Shaping a nanobody against a HigA antitoxin

How does a binder cover a surface where greasy side chains sit among charged groups and exposed backbone? Burying the first is favorable, while burying the others takes away their hydrogen bonds to water. That is the problem posed by the helices and loops of this site on a HigA family addiction module antitoxin from Alloalcanivorax.

Target sequence: MANVLRAPAHPATSVGVMLEEEFLEPLGITQDGLAKAMGVTSETVKELCSNRRRVTVETATLLAEVLGTTPAFWLNLQRLNDGHGG

Starting nanobody: EVQLVESGGGLVQPGGSLRLSCAASGSGIIDRPYAWYRQAPGKGRELVAGILPNGLTNYADSVKGRFTISRDNAKNTLYLQMNSLRPEDTAVYYCAFIRPDEVTPKPIFYWGQGTLVTVSS

The two are predicted to dock like this:
Amino acid sequence: MANVLRAPAHPATSVGVMLEEEFLEPLGITQDGLAKAMGVTSETVKELCSNRRRVTVETATLLAEVLGTTPAFWLNLQRLNDGHGG
Amino acid sequence: EVQLVESGGGLVQPGGSLRLSCAASGSGIIDRPYAWYRQAPGKGRELVAGILPNGLTNYADSVKGRFTISRDNAKNTLYLQMNSLRPEDTAVYYCAFIRPDEVTPKPIFYWGQGTLVTVSS
Repeated sequence: MANVLRAPAHPATSVGVMLEEEFLEPLGITQDGLAKAMGVTSETVKELCSNRRRVTVETATLLAEVLGTTPAFWLNLQRLNDGHGG
Repeated sequence: EVQLVESGGGLVQPGGSLRLSCAASGSGIIDRPYAWYRQAPGKGRELVAGILPNGLTNYADSVKGRFTISRDNAKNTLYLQMNSLRPEDTAVYYCAFIRPDEVTPKPIFYWGQGTLVTVSS
């Protein structure tokens, strides 16, 4: 049923929105907590959540390990959002 | 398919303790974030505690110091130890986990049926 639907015309969910609203908020994780778990600075996570920092293979790998995704999850999300200009 | 089965709920007096269990089965359940949520009558579902694949835990302020989330990876079972229970802890408690769909991409939340905890004299 869902497989027959085409993607909507809306912009794809941004990396920052996905990270904050679909992972951090539902799990009760702070940006500082995520930064500590990833071994990166709190500023790095803040910038990811505000879409001021691009996901790299390195940060996608760290996100995947901490949040139980694959690195491709984050890289694919970013690729879809690159179509909105940058 | 994925199944999450909660157990261990019941009636307990204030100050008592309960241990909830959530047995997970199915594909794609390993190395995922898990959480306990609860829903009191007439209220929305709220986060109680979460645990990440690396073991990092977090708690709602209302339960810190009283509740402990843990996981037995060998049994694919999530636990919530609840101590010093209060009447306001009365709720249906749900186990949940997130399995991302990498193609879409989107997170997919899976929920159990819930187990009722009643804290009353």

All structures and outcomes here are computed estimates, and only experiments could confirm them. Residues are numbered sequentially along each chain, without an antibody scheme. Substitutions are always in the nanobody, whose variable loops are CDR1, CDR2 and CDR3. Each round modifies the running best and is compared with it.

What do P100H and P107A do in CDR3? P100 rests on target F23, T69 and F73, and P107 on target M18, E22 and F23. The variant ranks about level, so the starting design stays. H100 loses target F23 and A107 loses target M18, suggesting that neither contact is essential.

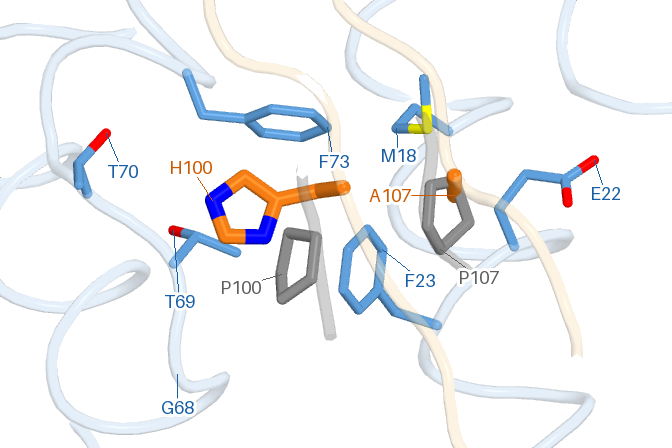
P100H and P107A near target M18, F23 and F73, with old side chains gray, new ones orange and target residues blue. Dashes in these pictures mark polar contacts in a single prediction; only those that persist from model to model count as bonds in the text.

How does the design take P33Q, P53L, I98M and P105L? P33 lies against target L27 and L67, P53 grazes target E65 through G68, I98 meets target L27, and P105 covers target F73 and L77. It ranks lower. Q33 gains hydrogen bonds to the target backbone at V66 and L67, and L105 adds target N76, but M98 trades target L27 for F23. Losing that contact, or the rigidity of the prolines, may outweigh the gains.

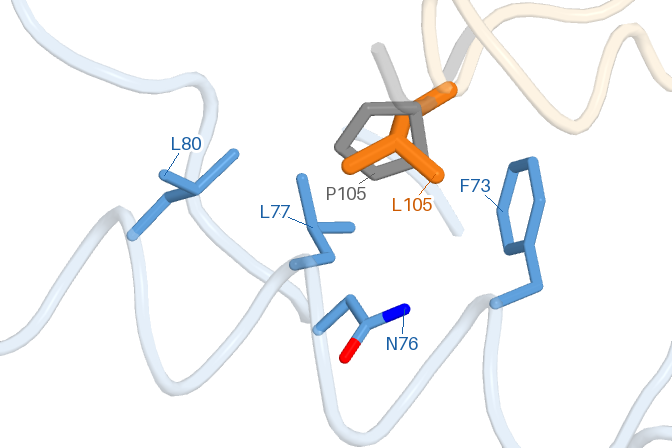
P105L beside target F73, N76, L77 and L80.

What follows from G50D, L52N, P53I and D101S? In CDR2, L52 sits against target I29, while G50 skims target L27 and P53 the region around target V66. In CDR3, D101 brushes target F73. This variant ranks far lower, and no reliable binding arrangement emerges. Placing polar groups beside greasy target L27 and I29 is a plausible cause.

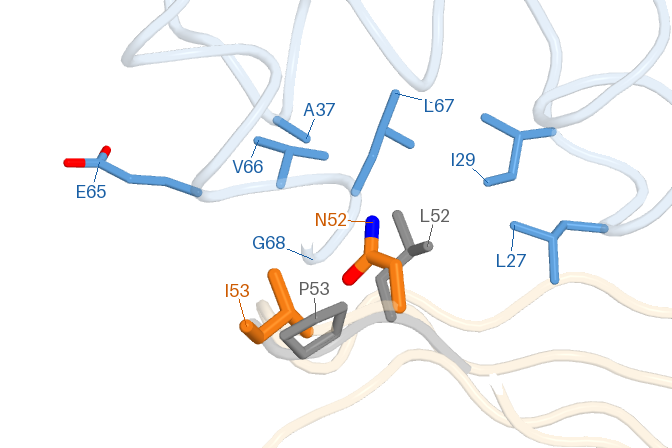
L52N and P53I, overlaid on the earlier pose, near target L27, I29 and V66.

What about L56Y, P105L and F109H? L56 in CDR2 hardly reaches target G33 and A37, P105 covers target F73 and L77, and F109 in CDR3 leans on target P26. The combination ranks higher and becomes the running best. Y56 settles onto target G33 and A37, L105 adds target N76, and H109 keeps target P26. Small helix residues probably leave room for a broad ring, though no substitution can be credited alone.

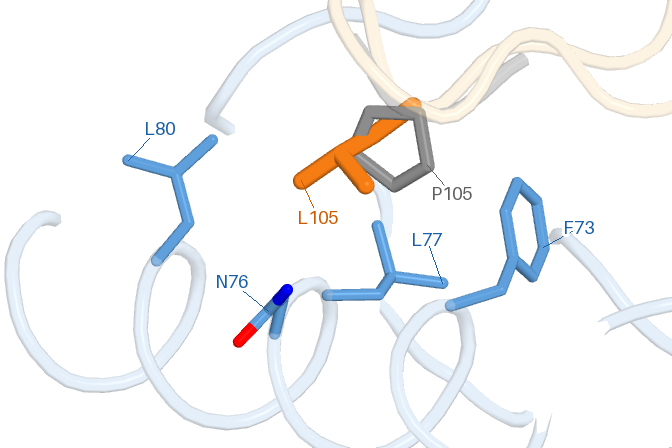
P105L with target F73, N76, L77 and L80.

How do L52F and I98V compare with the residues they replace? L52 now touches target I29 and V66, and I98 touches target F23 and L27. The pair ranks lower. F52 reaches additionally to target G33, L34 and A37, and V98 keeps its partners. The contacts do not explain the drop, although the ring may crowd its site.

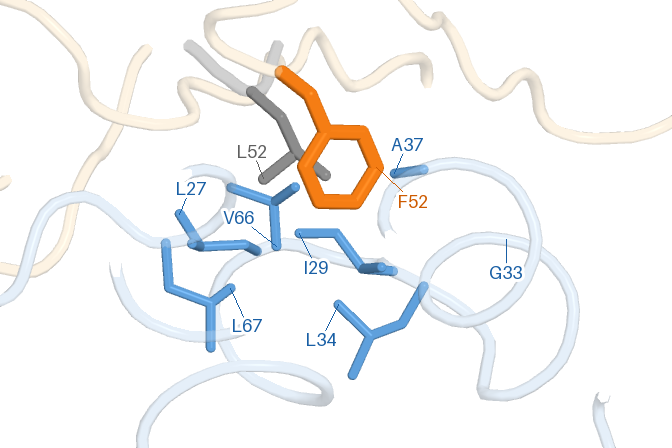
L52F among target I29, L34, A37 and V66.

What happens with R32Y, P33D and Y56F? In CDR1, R32 hydrogen-bonds to the backbone of target G68 and P33 meets target L27 and L67, while Y56 covers target G33 and A37. The result ranks far lower. Y32 loses the hydrogen bond, and D33 and F56 keep the old neighbors. Burying the charge of D33 against leucines is likely to be costly.

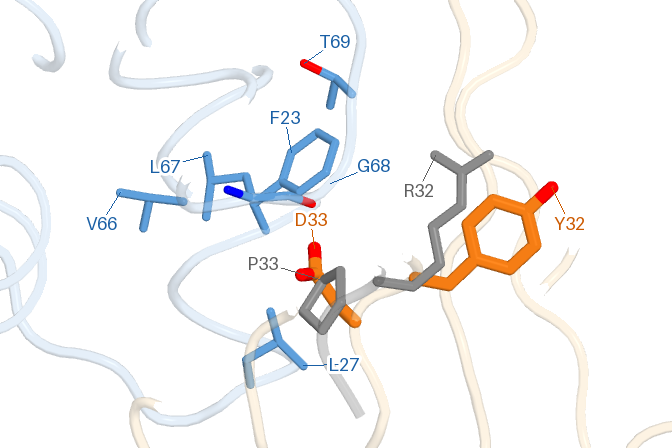
R32Y and P33D near target L27, L67 and G68.

Where do G50R, P53L, N54W and P107T lead? G50 lies close to target L27, P53 against target V66 and L67, and P107 against target M18, E22 and F23. N54 hydrogen-bonds to the backbone of target A37. The design ranks far lower and cannot be placed on the target with confidence. So much added bulk in CDR2 may simply not fit.

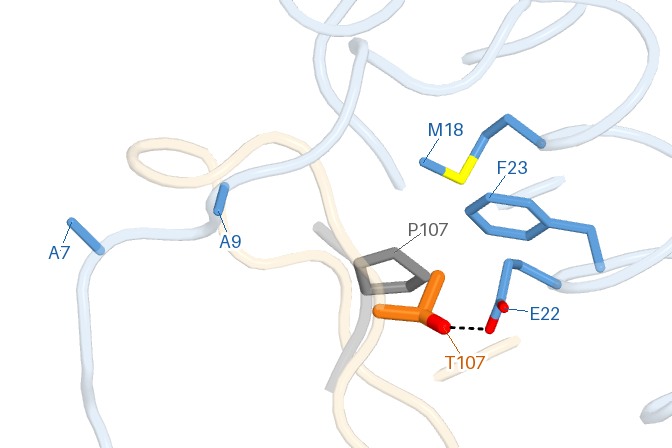
P107T near target M18, E22 and F23.

What is the effect of D31L and I108F? D31 only grazes target G68, and I108 has no consistent partner. The ranking hardly moves, and neither is kept. Backbone hydrogen bonds to target T70 and E22 appear elsewhere, but the new side chains gain no contacts, so their greasy surface probably goes unused.

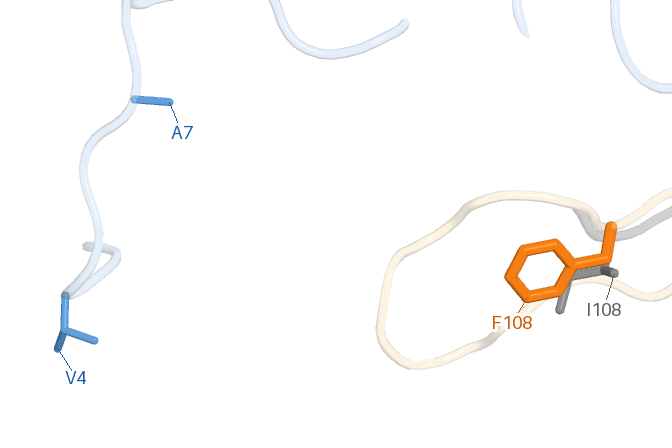
I108F with target V4 and A7.

How do E102V and L105F fare? E102 hydrogen-bonds to target T70 and lies against target F73, while L105 covers target F73, N76 and L77. Together they rank lower. F105 extends to target L80, but V102 loses steady contact and binder I98 lets go of target F23. Valine's side chain cannot form the hydrogen bond, which may account for part of the loss.

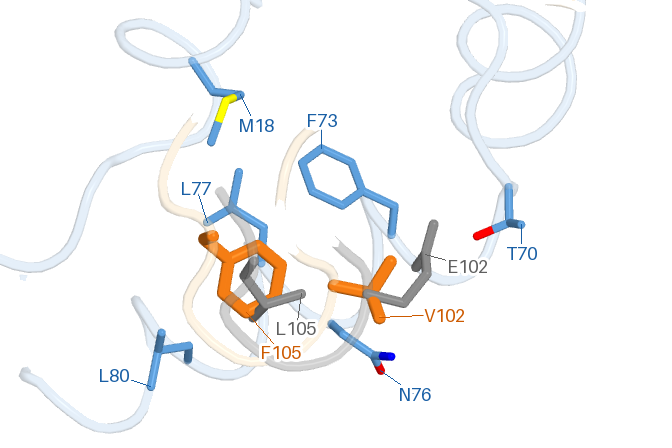
E102V and L105F near target T70, F73 and L80.

What comes of D101E, T104W and K106E? D101 brushes target F73, K106 brushes target M18 and F73, and T104 has no regular contact. The variant ranks about the same and is set aside. W104 finds target P8, while both glutamates stay at the margin and binder L52 loses target V66. These CDR3 positions seem tolerant even of a reversed charge.

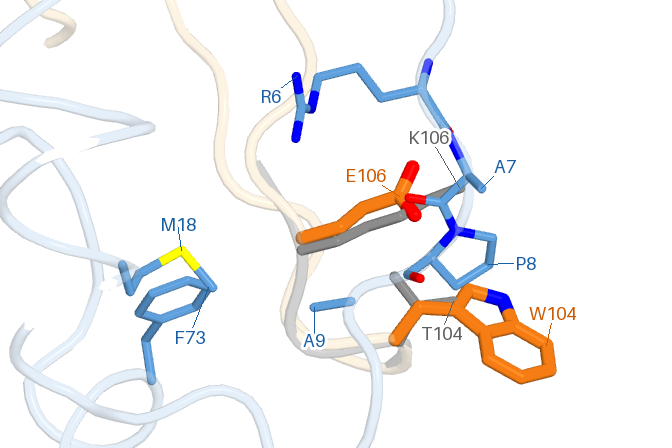
T104W and K106E near target R6, P8 and F73.

What do P100M, L105I and I108L bring? P100 touches target T69 and F73, L105 spans target F73, N76 and L77, and I108 remains unengaged. The ranking is essentially unchanged, so the running best stands. The nanobody shifts: M100 meets target M18, F23 and F73, I105 retains only target F73, and binder H109 leaves target P26. Gains and losses may cancel.

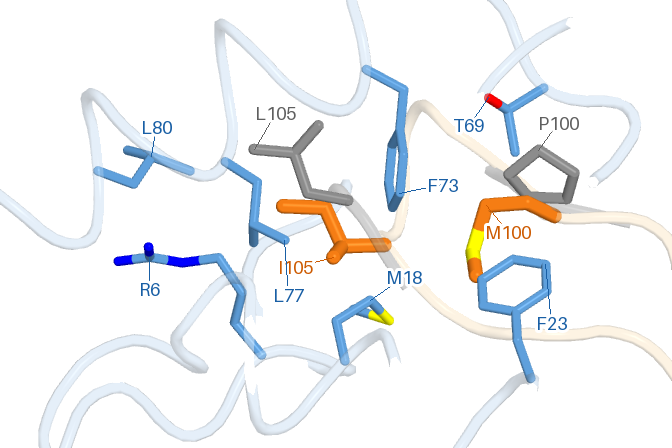
P100M and L105I near target M18, F23, F73 and L77.

How does the design respond to R32G, P53A, P100H and K106G? R32 bonds to the backbone of target G68, P53 rests on target V66 and L67, P100 touches target T69 and F73, and K106 skims target M18 and F73. It ranks higher, and all four substitutions carry forward. A53 makes a backbone-to-backbone hydrogen bond with target V66, and H100 adds target F23. G32 and G106 make little contact, but binder R99 now bonds to the backbone of target G68. Alanine has the backbone NH that proline lacks, which may contribute to the gain.

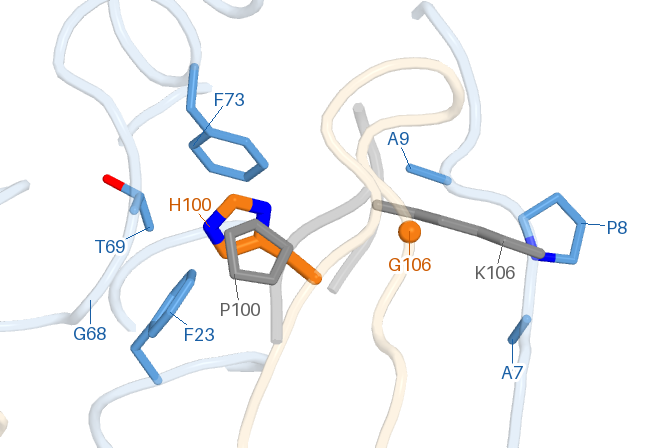
P100H and K106G near target P8, F23, T69 and F73.

What do N54D and P107A change? N54 bonds to the backbone of target A37 and touches target V66. P107 now contacts target A7 and E22, with a backbone hydrogen bond to the former. This pair ranks higher and gives the next running best. D54 keeps only target V66 and A107 only target E22, while binder N58 and R99 lose bonds to the target backbone. However, binder H109 gains a hydrogen bond to the side chain of target E22, and binder I98 reaches target P26. Perhaps alanine lets CDR3 settle differently in this background, since it brought no evident gain in the first round.

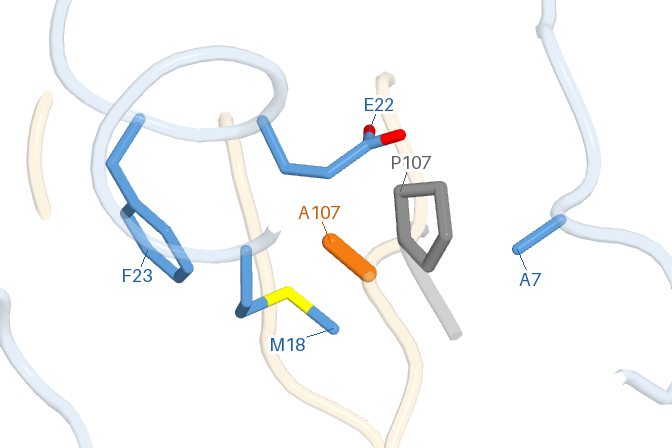
P107A beside target A7, M18, E22 and F23.

What about P33A, I98T and H109P? P33 meets target L27 and L67, I98 meets target F23, P26 and L27, and H109 touches target P26 while bonding to target E22. The variant ranks far lower, with no dependable placement on the target. Proline cannot donate histidine's hydrogen bonds, and the other substitutions shrink greasy side chains, so several causes are plausible.

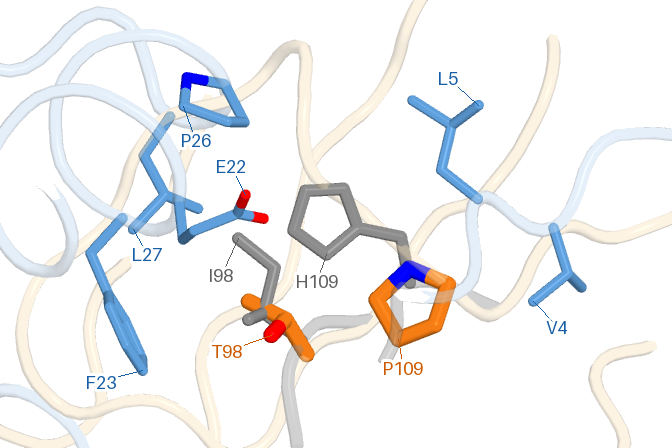
I98T and H109P, overlaid on the earlier pose, near target E22, F23, P26 and L27.

Where do I29F and D54N leave the design? The nanobody's own I29 has no steady partner, and D54 touches target V66. It ranks about level, and the running best is retained. F29 stays unengaged, while binder N54 and N58 regain bonds to the backbone of target A37 and L27, respectively. Reversing position 54 seems to matter little, which points tentatively to P107A as the source of the earlier gain.

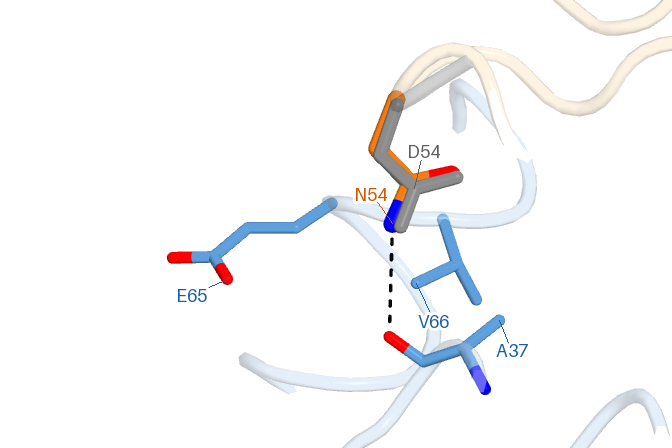
D54N near target A37, E65 and V66.

How do Y34S and L52F play out? Binder Y34 lightly touches target L27, and L52 sits on target I29 and V66. They rank far lower. S34 remains marginal, whereas F52 adds target L27, L34, A37 and L67. Both variants carrying F52 have dropped despite wider contact, hinting at crowding, though losing the tyrosine could also unsettle the nanobody's loops.

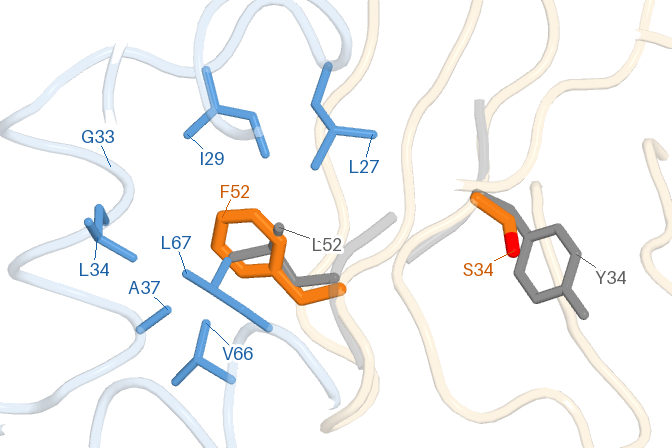
Y34S and L52F near target L27, I29, V66 and L67.

What results from G32T, I98V and L105F? G32 grazes target L67 and G68, I98 meets target F23, P26 and L27, and L105 now spans target F73, N76, L77 and L80. This round ranks far lower. T32 has no lasting contact, F105 reaches nothing new, and V98 keeps only target P26. Thinner packing at position 98 is a possible cause, as is the loss of glycine's flexibility.

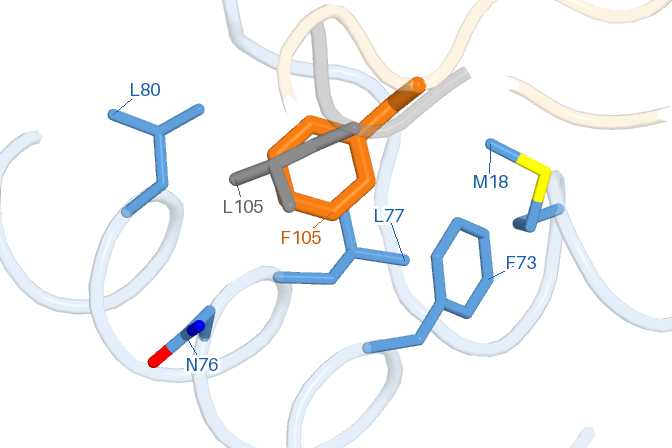
L105F beside target F73, N76, L77 and L80.

The overall best is the design made by adding N54D and P107A, and it ranks far higher than the start. It carries R32G, P53A, N54D, L56Y, P100H, P105L, K106G, P107A and F109H, and its interface is predicted with confidence.

Final nanobody: EVQLVESGGGLVQPGGSLRLSCAASGSGIIDGPYAWYRQAPGKGRELVAGILADGYTNYADSVKGRFTISRDNAKNTLYLQMNSLRPEDTAVYYCAFIRHDEVTLGAIHYWGQGTLVTVSS

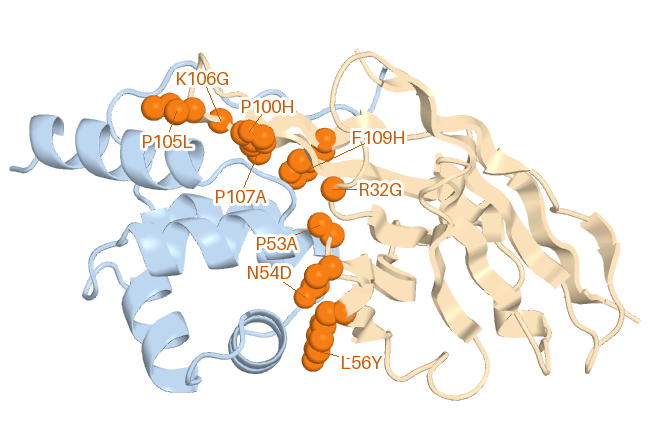
The final complex, with the target pale blue, the nanobody pale orange and side chains that differ from the start as orange spheres.

The predictions favor a binder that covers the target's greasy patch of F23, L27, I29, V66 and L67 with moderately sized nonpolar side chains: P33, L47, L52 and I98. Beside these, they favor binder Y56 lying over target G33 and A37, H100 against target T69 and F73, and L105 along the target helix from F73 to L80. Polar groups fit where they have partners. Binder E102 bonds to target T70 and H109 to target E22, while binder Y37, N58 and the backbone of A53 engage the target backbone at P26, G28 and V66, respectively.

For predicted binding, it appears best to avoid charge at binder positions 33 and 50, a polar or aromatic replacement for L52, phenylalanine at 105, and trading I98 for valine, threonine or methionine. Each of these came with other substitutions, so the cautions are inferences. Binder positions 29, 31, 104, 106 and 108 look more forgiving, and added contact alone does not ensure a higher ranking.